# Seating a helical minibinder on the Maribellus DUF7793 protein

This site asks a binder to do two things at once. Its middle is greasy, built from aliphatic and aromatic side chains on helices and strands, and it wants to be covered by nonpolar groups. Its rim is studded with lysines and an arginine, which invite acids and hydrogen-bonding groups. A side chain that suits one zone can be a poor guest in the other, a few ångströms away.

The target is a DUF7793 domain-containing protein from Maribellus, perhaps only one domain of it.

Target sequence: MKEQIKISKISENEYLVGNNITSLMNPNTILVEAVGDQTDELALALKKVCEQLAAPVTGKINYLIDLNRCGKNSKKARATWIEMNSQERTSFVALYGLHPVAKVLATFIMGASGKKNFRFFNRREEALVWLTQMNGTINND

The binder is an 83-residue helical minibinder.

Starting binder sequence: MSDSSERESKILMLFLLQVIDLFSELPDDDDAEDIKEEQIQKLIRRIGDVLPKVEGKGPKDDDDIDDEIEEVLKKIIWELFNK

This is the structural model for those sequences.
């Protein structure tokens, strides 16, 4: 079943990629509101749009991911998300809107890892505070 | 710089994404059985026991790793909800 992905430019910093709402927020955070199933073609289109949104930004990119309406991810979509997270430009990733049980499991899994660039939140406002803190708290000279 | 750390991160993300998918696939059934906190803790322990085993199997194709994680998660859920 071949899927056509409609990409609509809403503004200079905002695109609709299928049903996903994707925007560049001040100054270096890309918001993705994931809506419905994330298919192979949708994930590839979203990656391209995120790269376009990131192009004028100097330095690293944070992601803010709204999972409230996210459906299933195809295998290729999961691989695509991992590829995006592995990019040198990707800094912090804040996710919110998980099912409460999934959030507990995800938090435990992340606590067992040495890599701490992900964090899960209940609400968008909490995630934004954290991303702002991460951008503002540079401990290295 | 750290290839093993990047591999571990990839496996971890696959686990996280599949956990997310599991709960997005659950119909919001009114089976009315809340998942009890005790069952959640057992699930956490089982995932913690299995995660290093998946990480330790050496490099495989990403599709194969993803399939293996799916099998492992299905087995854990089946074991926890059978008598």
């Amino acid at each position: 079943m071949k899927e056509q992905i409609k990409i609509s430019k809403i503004s200079e910093n905002e695109y609709l990629v299928g049903n996903n709402i994707t925007s560049l927020m001040n100054p270096n955070t890309i918001l993705v509101e994931a809506v419905g199933d994330q298919t192979d073609e949708l994930a590839l289109a979203l990656k391209k749009v995120c790269e376009q949104l990131a192009a004028p930004v100097t330095g690293k990119i944070n992601y803010l991911i709204d999972l409230n309406r996210c459906g299933k991810n195809s295998k290729k979509a999961r691989a695509t998300w991992i590829e995006m997270n592995s990019q040198e430009r990707t800094s912090f990733v804040a996710l919110y809107g998980l099912h409460p049980v999934a959030k507990v499991l995800a938090t435990f899994i992340m606590g067992a890892s040495g890599k701490k660039n992900f964090r899960f939140f209940n609400r968008r406002e909490e995630a934004l505070v954290w991303l702002t803190q991460m951008n503002g708290t540079i401990n290295n000279d | 710089m750290s290839d093993s750390s990047e591999r571990e991160s990839k496996i971890l993300m696959l686990f996280l994404l599949q956990v997310i998918d599991l709960f997005s696939e659950l119909p919001d059934d009114d089976d009315a059985e809340d998942i009890k906190e005790e069952q959640i803790q057992k699930l956490i322990r089982r995932i913690g026991d299995v995660l290093p085993k998946v990480e330790g199997k050496g490099p495989k194709d990403d599709d194969d790793i993803d399939d293996e994680i799916e099998e492992v998660l299905k087995k854990i859920i089946w074991e926890l909800f059978n008598k």

On the target, V101, A102, L105, F108, I109 and M110 form the greasy middle, with L95, F118 and F120 beside them. K72, K75, R78 and K115 supply positive charge. The binder's first helix covers much of this, helped by helices 3 and 4. Everything here, poses and verdicts alike, comes out of structure prediction; nobody has measured this binding.

## D67W

Our first candidate changes one residue on the binder's helix 4. D67 forms a salt bridge with the target's K75, and the mutation puts a large aromatic ring there.

So, the D67W variant versus the parent sequence: it is predicted to bind weaker, and the parent stays. W67 makes only slight contact with K75. The likely reason is charge: indole cannot replace an acid facing a lysine.

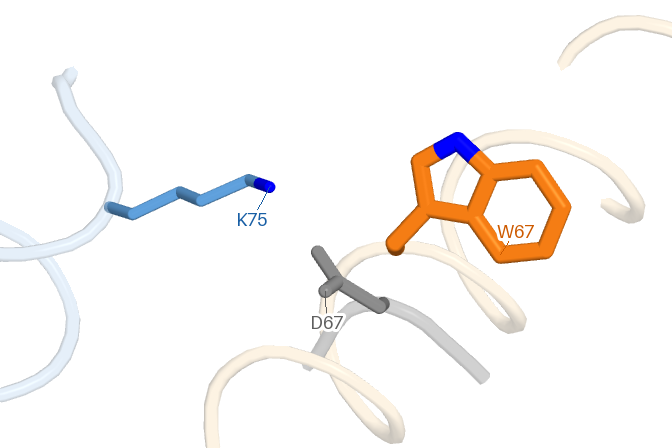
Close-up of D67W beside target residue K75, with the old side chain in gray, the new one in orange and the target in blue. In every panel, a dashed line is a polar contact in that particular model; the text goes by what most predictions agree on, which may be fewer bonds.

## Q18L/D21N/I44L

Next, three mutations together. On helix 1, Q18 lies against the target's R78, while D21 touches K72 and N73, hydrogen-bonds to N73's side chain and backbone, and forms a salt bridge with R78. On helix 3, I44 covers L105 and F108.

Binding of the target after Q18L/D21N/I44L is predicted to remain comparable, so the parent sequence stays. L18 and L44 keep their predecessors' contacts. N21 keeps the backbone hydrogen bond but loses the salt bridge. Perhaps the retained contacts offset that loss; the bundle cannot say.

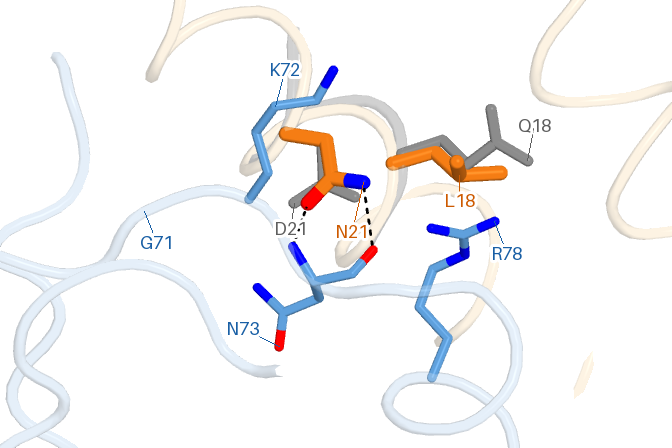
Close-up of Q18L and D21N near target residues G71, K72, N73 and R78.

## L16F/I44V

Now two nonpolar swaps. L16, on helix 1, packs against the target's A106, I109, M110 and F120; I44 again covers L105 and F108.

The binder with L16F/I44V is, by prediction, a comparable hit to the parent sequence, which we keep. F16 reaches L95 while giving up I109 and M110, and the smaller V44 holds only F108. Contacts gained and lost may simply balance.

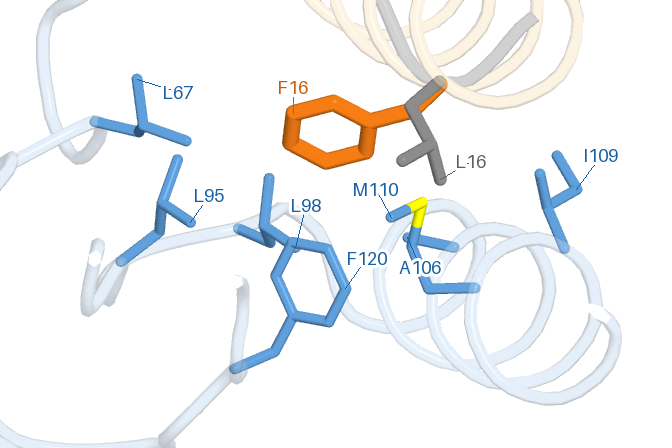
Close-up of L16F among target residues L95, A106, I109, M110 and F120.

## S9E/L22I

This candidate works at quieter positions on helix 1. S9 only grazes the target's N85 and K115, and L22 has no steady target contact.

Affinity annotation for S9E/L22I: a predicted improvement over the parent sequence. Both mutations carry forward. Neither new side chain makes a steady contact, so the contacts don't explain the gain. An acid in the neighborhood of K115 is at least electrostatically sensible, but that is only an inference.

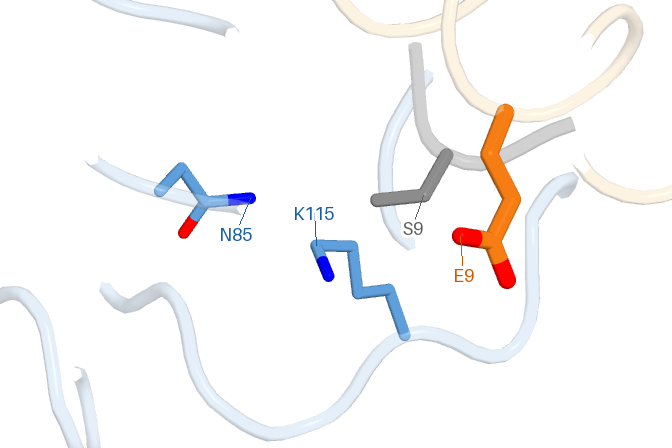
Close-up of S9E near target residues N85 and K115.

## L43F/D63F

From this new parent, we place two phenylalanines. L43, on helix 3, packs against the target's L105; D63, on helix 4, rests against K75.

L43F/D63F is likely a wash in the model's judgment, and the parent stays. F43 extends to I109 and F63 touches both K75 and K76, but binder residues F15 and I47 each lose a contact with the greasy middle. The new reach may be paid for by those losses.

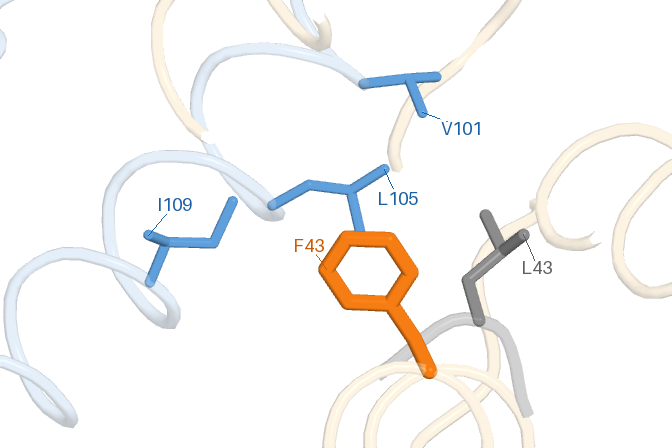
Close-up of L43F near target residues V101, L105 and I109.

## Q18E/I44V

Back to two familiar positions. Q18 lies along the target's R78, and in this parent I44 packs against F108.

Carrying Q18E/I44V, the binder is expected to attach far less firmly, and the parent stays. Yet E18 gains a salt bridge with R78, which looks good on paper. V44 merely grazes L105, and I47 and D63 lose contacts too. Shorter valine may cover the greasy surface poorly, but I44V was tolerated alongside L16F, so the size of this drop remains unexplained.

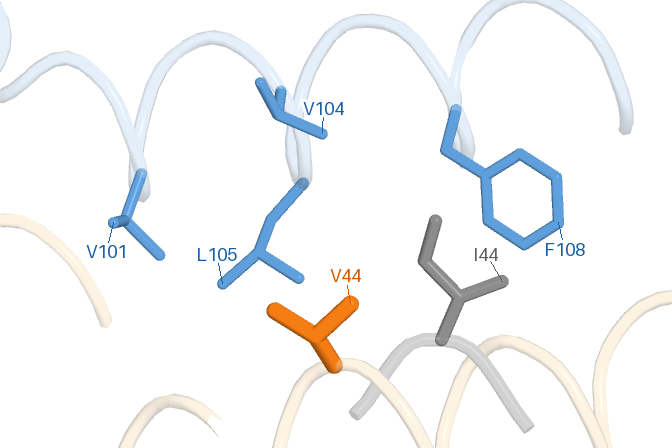
Close-up of I44V near target residues V101, V104, L105 and F108.

## D21E/L43Y/D63A

Three mutations again. D21 holds the target's K72, N73 and R78 through the contacts we met earlier, L43 packs against L105, and D63 rests on K75.

So, the D21E/L43Y/D63A variant versus the parent sequence: weaker binding is predicted, and the parent stays. E21 keeps the salt bridge and the backbone hydrogen bond but no longer packs on N73. Y43 still covers L105, while A63 hardly reaches K75. Lost acidity at 63 may contribute, though the three changes can't be separated.

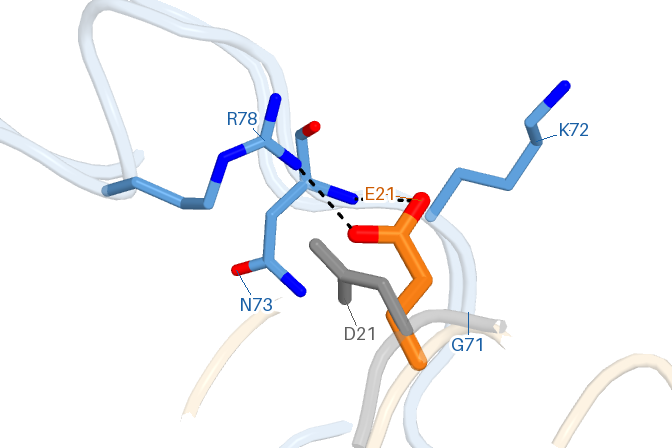
Close-up of D21E near target residues G71, K72, N73 and R78.

## F23H

A single mutation now, so any effect belongs to it. F23, on helix 1, packs against the target's H99, V101, A102 and L105.

Binding of the target after F23H is predicted to deteriorate sharply; the parent stays. H23 hydrogen-bonds to the backbone of C70 and touches L98, but all four of the old packing contacts vanish. A polar ring is probably a poor substitute for phenylalanine against this nonpolar surface.

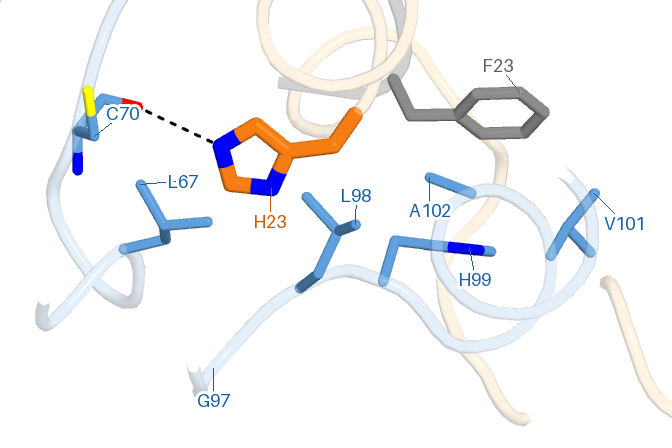
Close-up of F23H near target residues C70, L98, H99, V101 and A102.

## L12A/F15L/V19I/F23Y

Here four helix 1 residues change. On the target, L12 packs on S113, F15 on I109, V19 on A102 and L105, and F23 on the patch just described.

The binder with L12A/F15L/V19I/F23Y is a weaker hit than the parent sequence, by prediction, and is set aside. A12 makes only light contact, L15 keeps I109, and I19 adds I109. Y23 loses L105. A hydroxyl on that ring may sit badly against nonpolar neighbors, but four simultaneous changes leave the blame open.

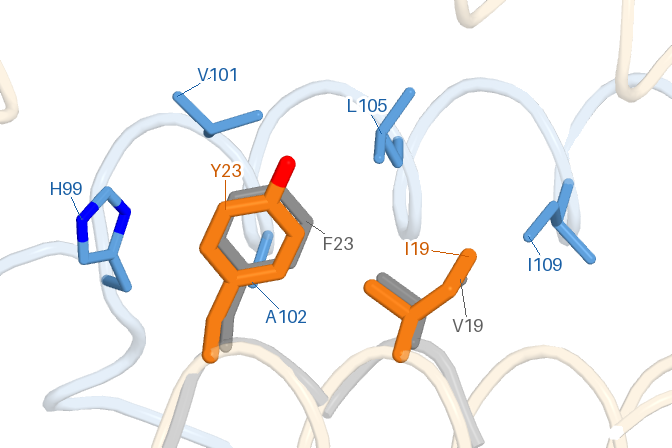
Close-up of V19I and F23Y near target residues H99, V101, A102, L105 and I109.

## M13R/L17I/I35T/L43F

Another four. M13 packs on the target's I82 and F118, L17 on R78, W81 and I82, loop residue I35 on V101, and L43 on L105.

Affinity annotation for M13R/L17I/I35T/L43F: a large predicted decline from the parent sequence, which remains. The model finds no placement it trusts, so there are no new contacts to read. M13R and I35T both bring polarity to nonpolar contacts, which is a plausible cause, not an isolated one.

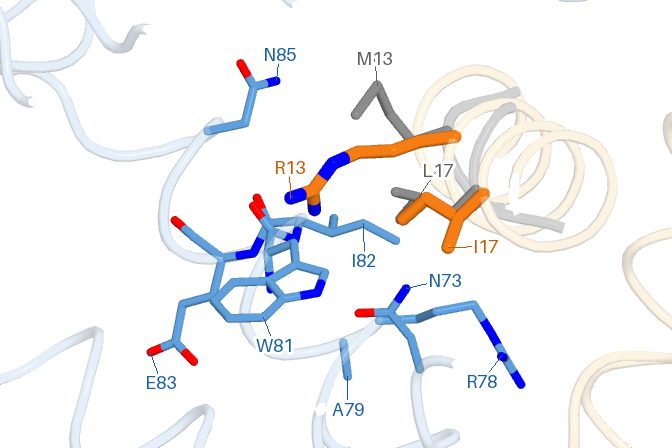
Close-up of M13R and L17I, laid onto the earlier design's pose, near target residues R78, W81, I82 and N85.

## D21N

We return to D21 alone. It packs on the target's K72 and N73, hydrogen-bonds to N73's side chain and backbone, and pairs with R78.

D21N is likely an improvement, the model says, and it joins the parent sequence. N21 keeps the packing and the backbone hydrogen bond while losing the salt bridge and the bond to N73's side chain. On contacts alone that looks like a loss. Perhaps the neutral amide fits with less cost than a charge, but the contacts don't prove it.

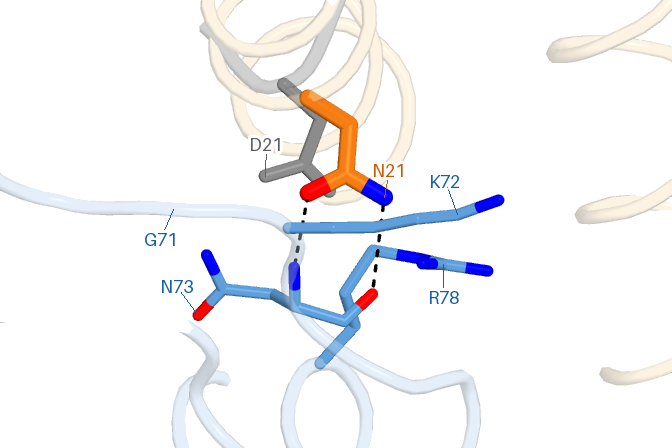
Close-up of D21N near target residues G71, K72, N73 and R78.

## I47F/D63A

Two mutations on different helices. I47, on helix 3, packs on the target's L105 and F108; D63, on helix 4, rests on K75.

Carrying I47F/D63A, the binder is predicted to attach less firmly, so the parent stays. F47 trades L105 for I109, and A63 makes little contact with K75. F15 also loses I109. The larger ring may disturb neighboring packing, but D63A came along and shares the doubt.

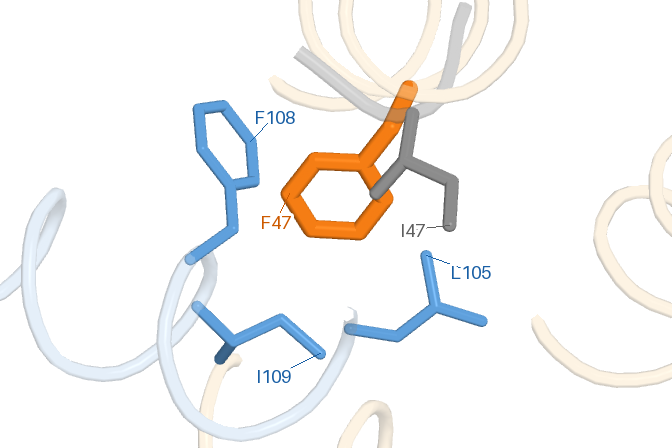
Close-up of I47F near target residues L105, F108 and I109.

## L17E/I47Y/F81Q

This candidate adds polarity at three places. L17 packs on the target's R78, W81 and I82, I47 on L105 and F108, and F81, on helix 4, grazes H99.

So, the L17E/I47Y/F81Q variant versus the parent sequence: much weaker binding is predicted, and the parent stays. Again no reliable pose emerges. A charged group replacing leucine beside W81 and I82 is a reasonable suspect, though the other two changes may matter as well.

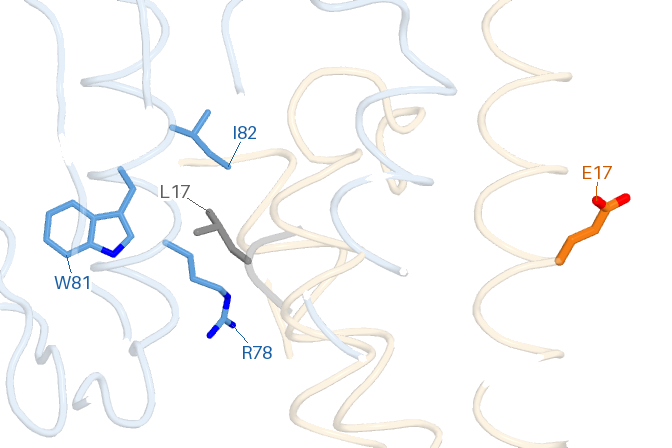
Close-up of L17E, laid onto the earlier design's pose, near target residues R78, W81 and I82.

## L16F/S24V/I77F

Three mutations add nonpolar bulk. L16 packs on the target's A106, M110, F118 and F120, S24 on G71, and I77, on helix 4, on L105.

Binding of the target after L16F/S24V/I77F is predicted to improve, and all three carry forward. F16 keeps its contacts and adds L95, V24 adds K72, and F77 still covers L105. Fuller nonpolar coverage is the likely theme, with no way to divide the credit.

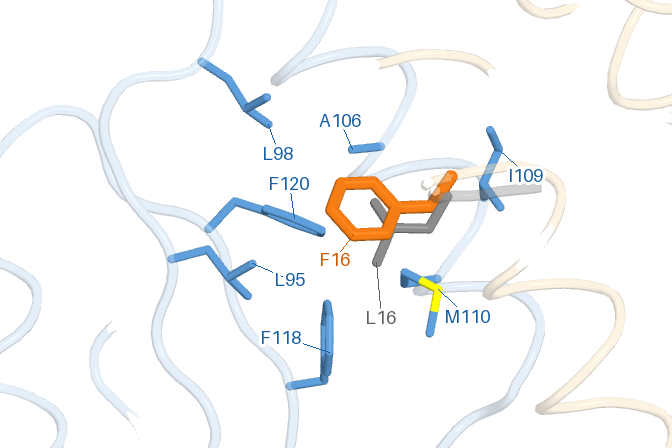
Close-up of L16F near target residues L95, A106, M110, F118 and F120.

## L17Y

One mutation, at a position we have seen only in bundles. L17 packs on the target's R78, W81 and I82.

The binder with L17Y is, by prediction, a weaker hit than the parent sequence, which stays. Y17 keeps all three contacts and even gains a hydrogen bond to N85. But L12, M13 and V24 each lose a contact, so the bulkier, polar ring may unsettle the surrounding fit.

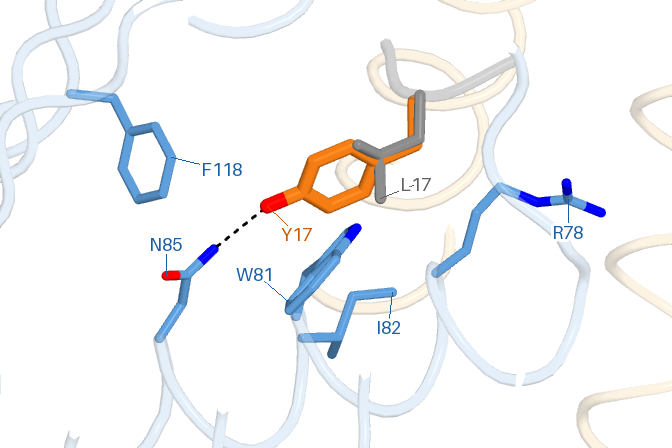
Close-up of L17Y near target residues R78, W81, I82, N85 and F118.

## L17F/L43F

Now a ring without the hydroxyl, plus a second one. L17 has the same three partners, and L43 packs on the target's L105.

Affinity annotation for L17F/L43F: a predicted decline from the parent sequence, which remains. F17 swaps I82 for L95 and F118, F43 has no steady target contact, and I47 loses L105. Aromatic bulk may be displacing good packing here, though the pair can't be split.

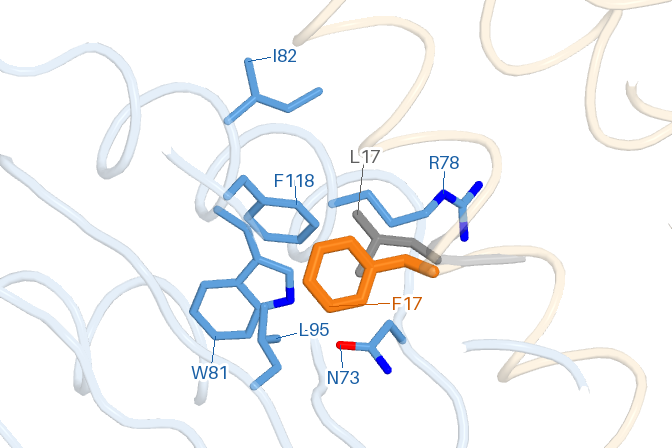
Close-up of L17F near target residues R78, W81, I82, L95 and F118.

## S5Q/L12A/Q18N/I44L

Four mutations. On helix 1, S5 has no steady target contact, L12 packs on the target's I109, A112 and S113, and Q18 lies on R78. On helix 3, I44 packs on F108.

S5Q/L12A/Q18N/I44L is likely an improvement, according to the model, and becomes the parent sequence. Q5 hydrogen-bonds to the backbone of S113, N18 keeps R78, and L44 covers V104, L105 and F108. A12 makes only light contact. The new hydrogen bond and broader leucine packing may outweigh that loss.

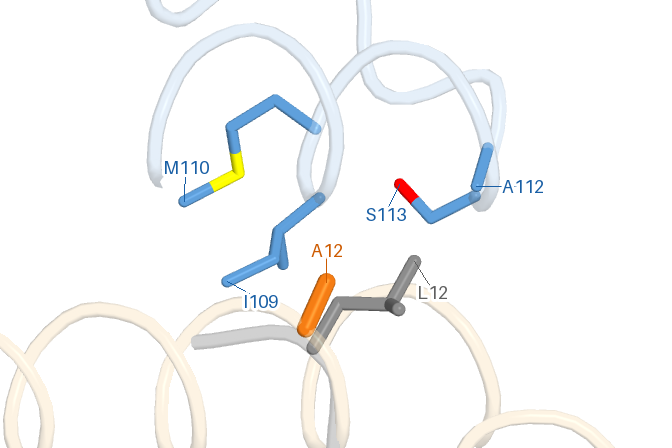
Close-up of L12A near target residues I109, M110, A112 and S113.

## L17I/E33Y/I40K/L51F

A last set of four. L17 now packs on the target's R78 and W81, I40 on V101, while E33 and L51 graze H99 and A112.

Carrying L17I/E33Y/I40K/L51F, the binder is predicted to attach less firmly, and the parent stays. I17 adds N73 and F51 packs on A112 and S113, but Y33 has no steady contact. K40 moves from V101 to V104, and a charged lysine against valine is a plausible cost among four changes.

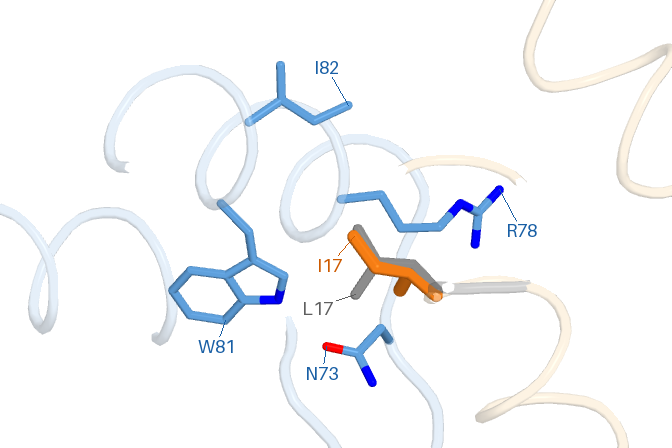
Close-up of L17I near target residues N73, R78, W81 and I82.

## The final design

The overall best is the parent sequence carrying S5Q, S9E, L12A, L16F, Q18N, D21N, L22I, S24V, I44L and I77F. It is predicted to be far better than the start. In its final pose E9 does form a salt bridge with the target's K115.

Final binder sequence: MSDSQEREEKIAMLFFLNVINIFVELPDDDDAEDIKEEQIQKLLRRIGDVLPKVEGKGPKDDDDIDDEIEEVLKKIFWELFNK

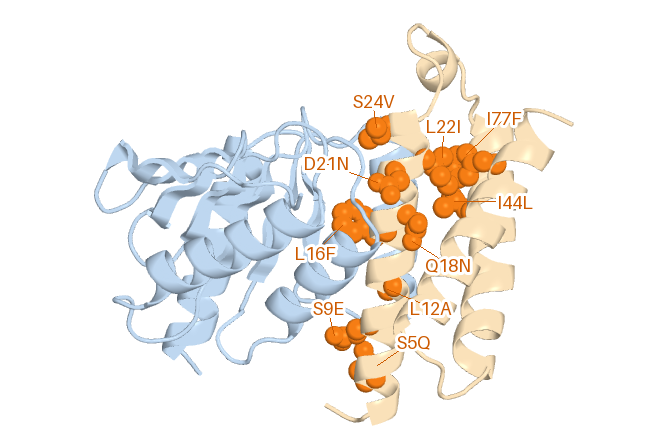
The whole final complex, with the target in pale blue, the binder in pale orange and the side chains that differ from the start as orange spheres.

## What this target wants from a binder

The predictions favor a nonpolar core on helix 1. Keep F23: histidine alone is sharply worse, and tyrosine sits in a losing bundle. Keep L17 too: tyrosine alone is worse, and glutamate, phenylalanine and isoleucine all appear in declining sets. Position 16 favors phenylalanine, though its credit is shared.

On helix 3, position 44 suits leucine, while valine gives mixed results. L43 and I47 are best left aliphatic: aromatic replacements never come out ahead, though always in company. I40 likewise looks better nonpolar than charged.

At the rim, think about each position rather than adding acids everywhere. D67 should stay acidic opposite K75, and E9 can serve K115. Yet position 21 favors neutral asparagine, and position 18 accepts asparagine, while glutamate there falls in a badly losing pair. D63 is less clear: alanine appears in two declines, phenylalanine in a draw.

So cover the middle with well-fitted nonpolar side chains, place charge selectively, and avoid polar groups in the greasy patch. Above all, don't count a new contact as a gain until the whole interface has been weighed.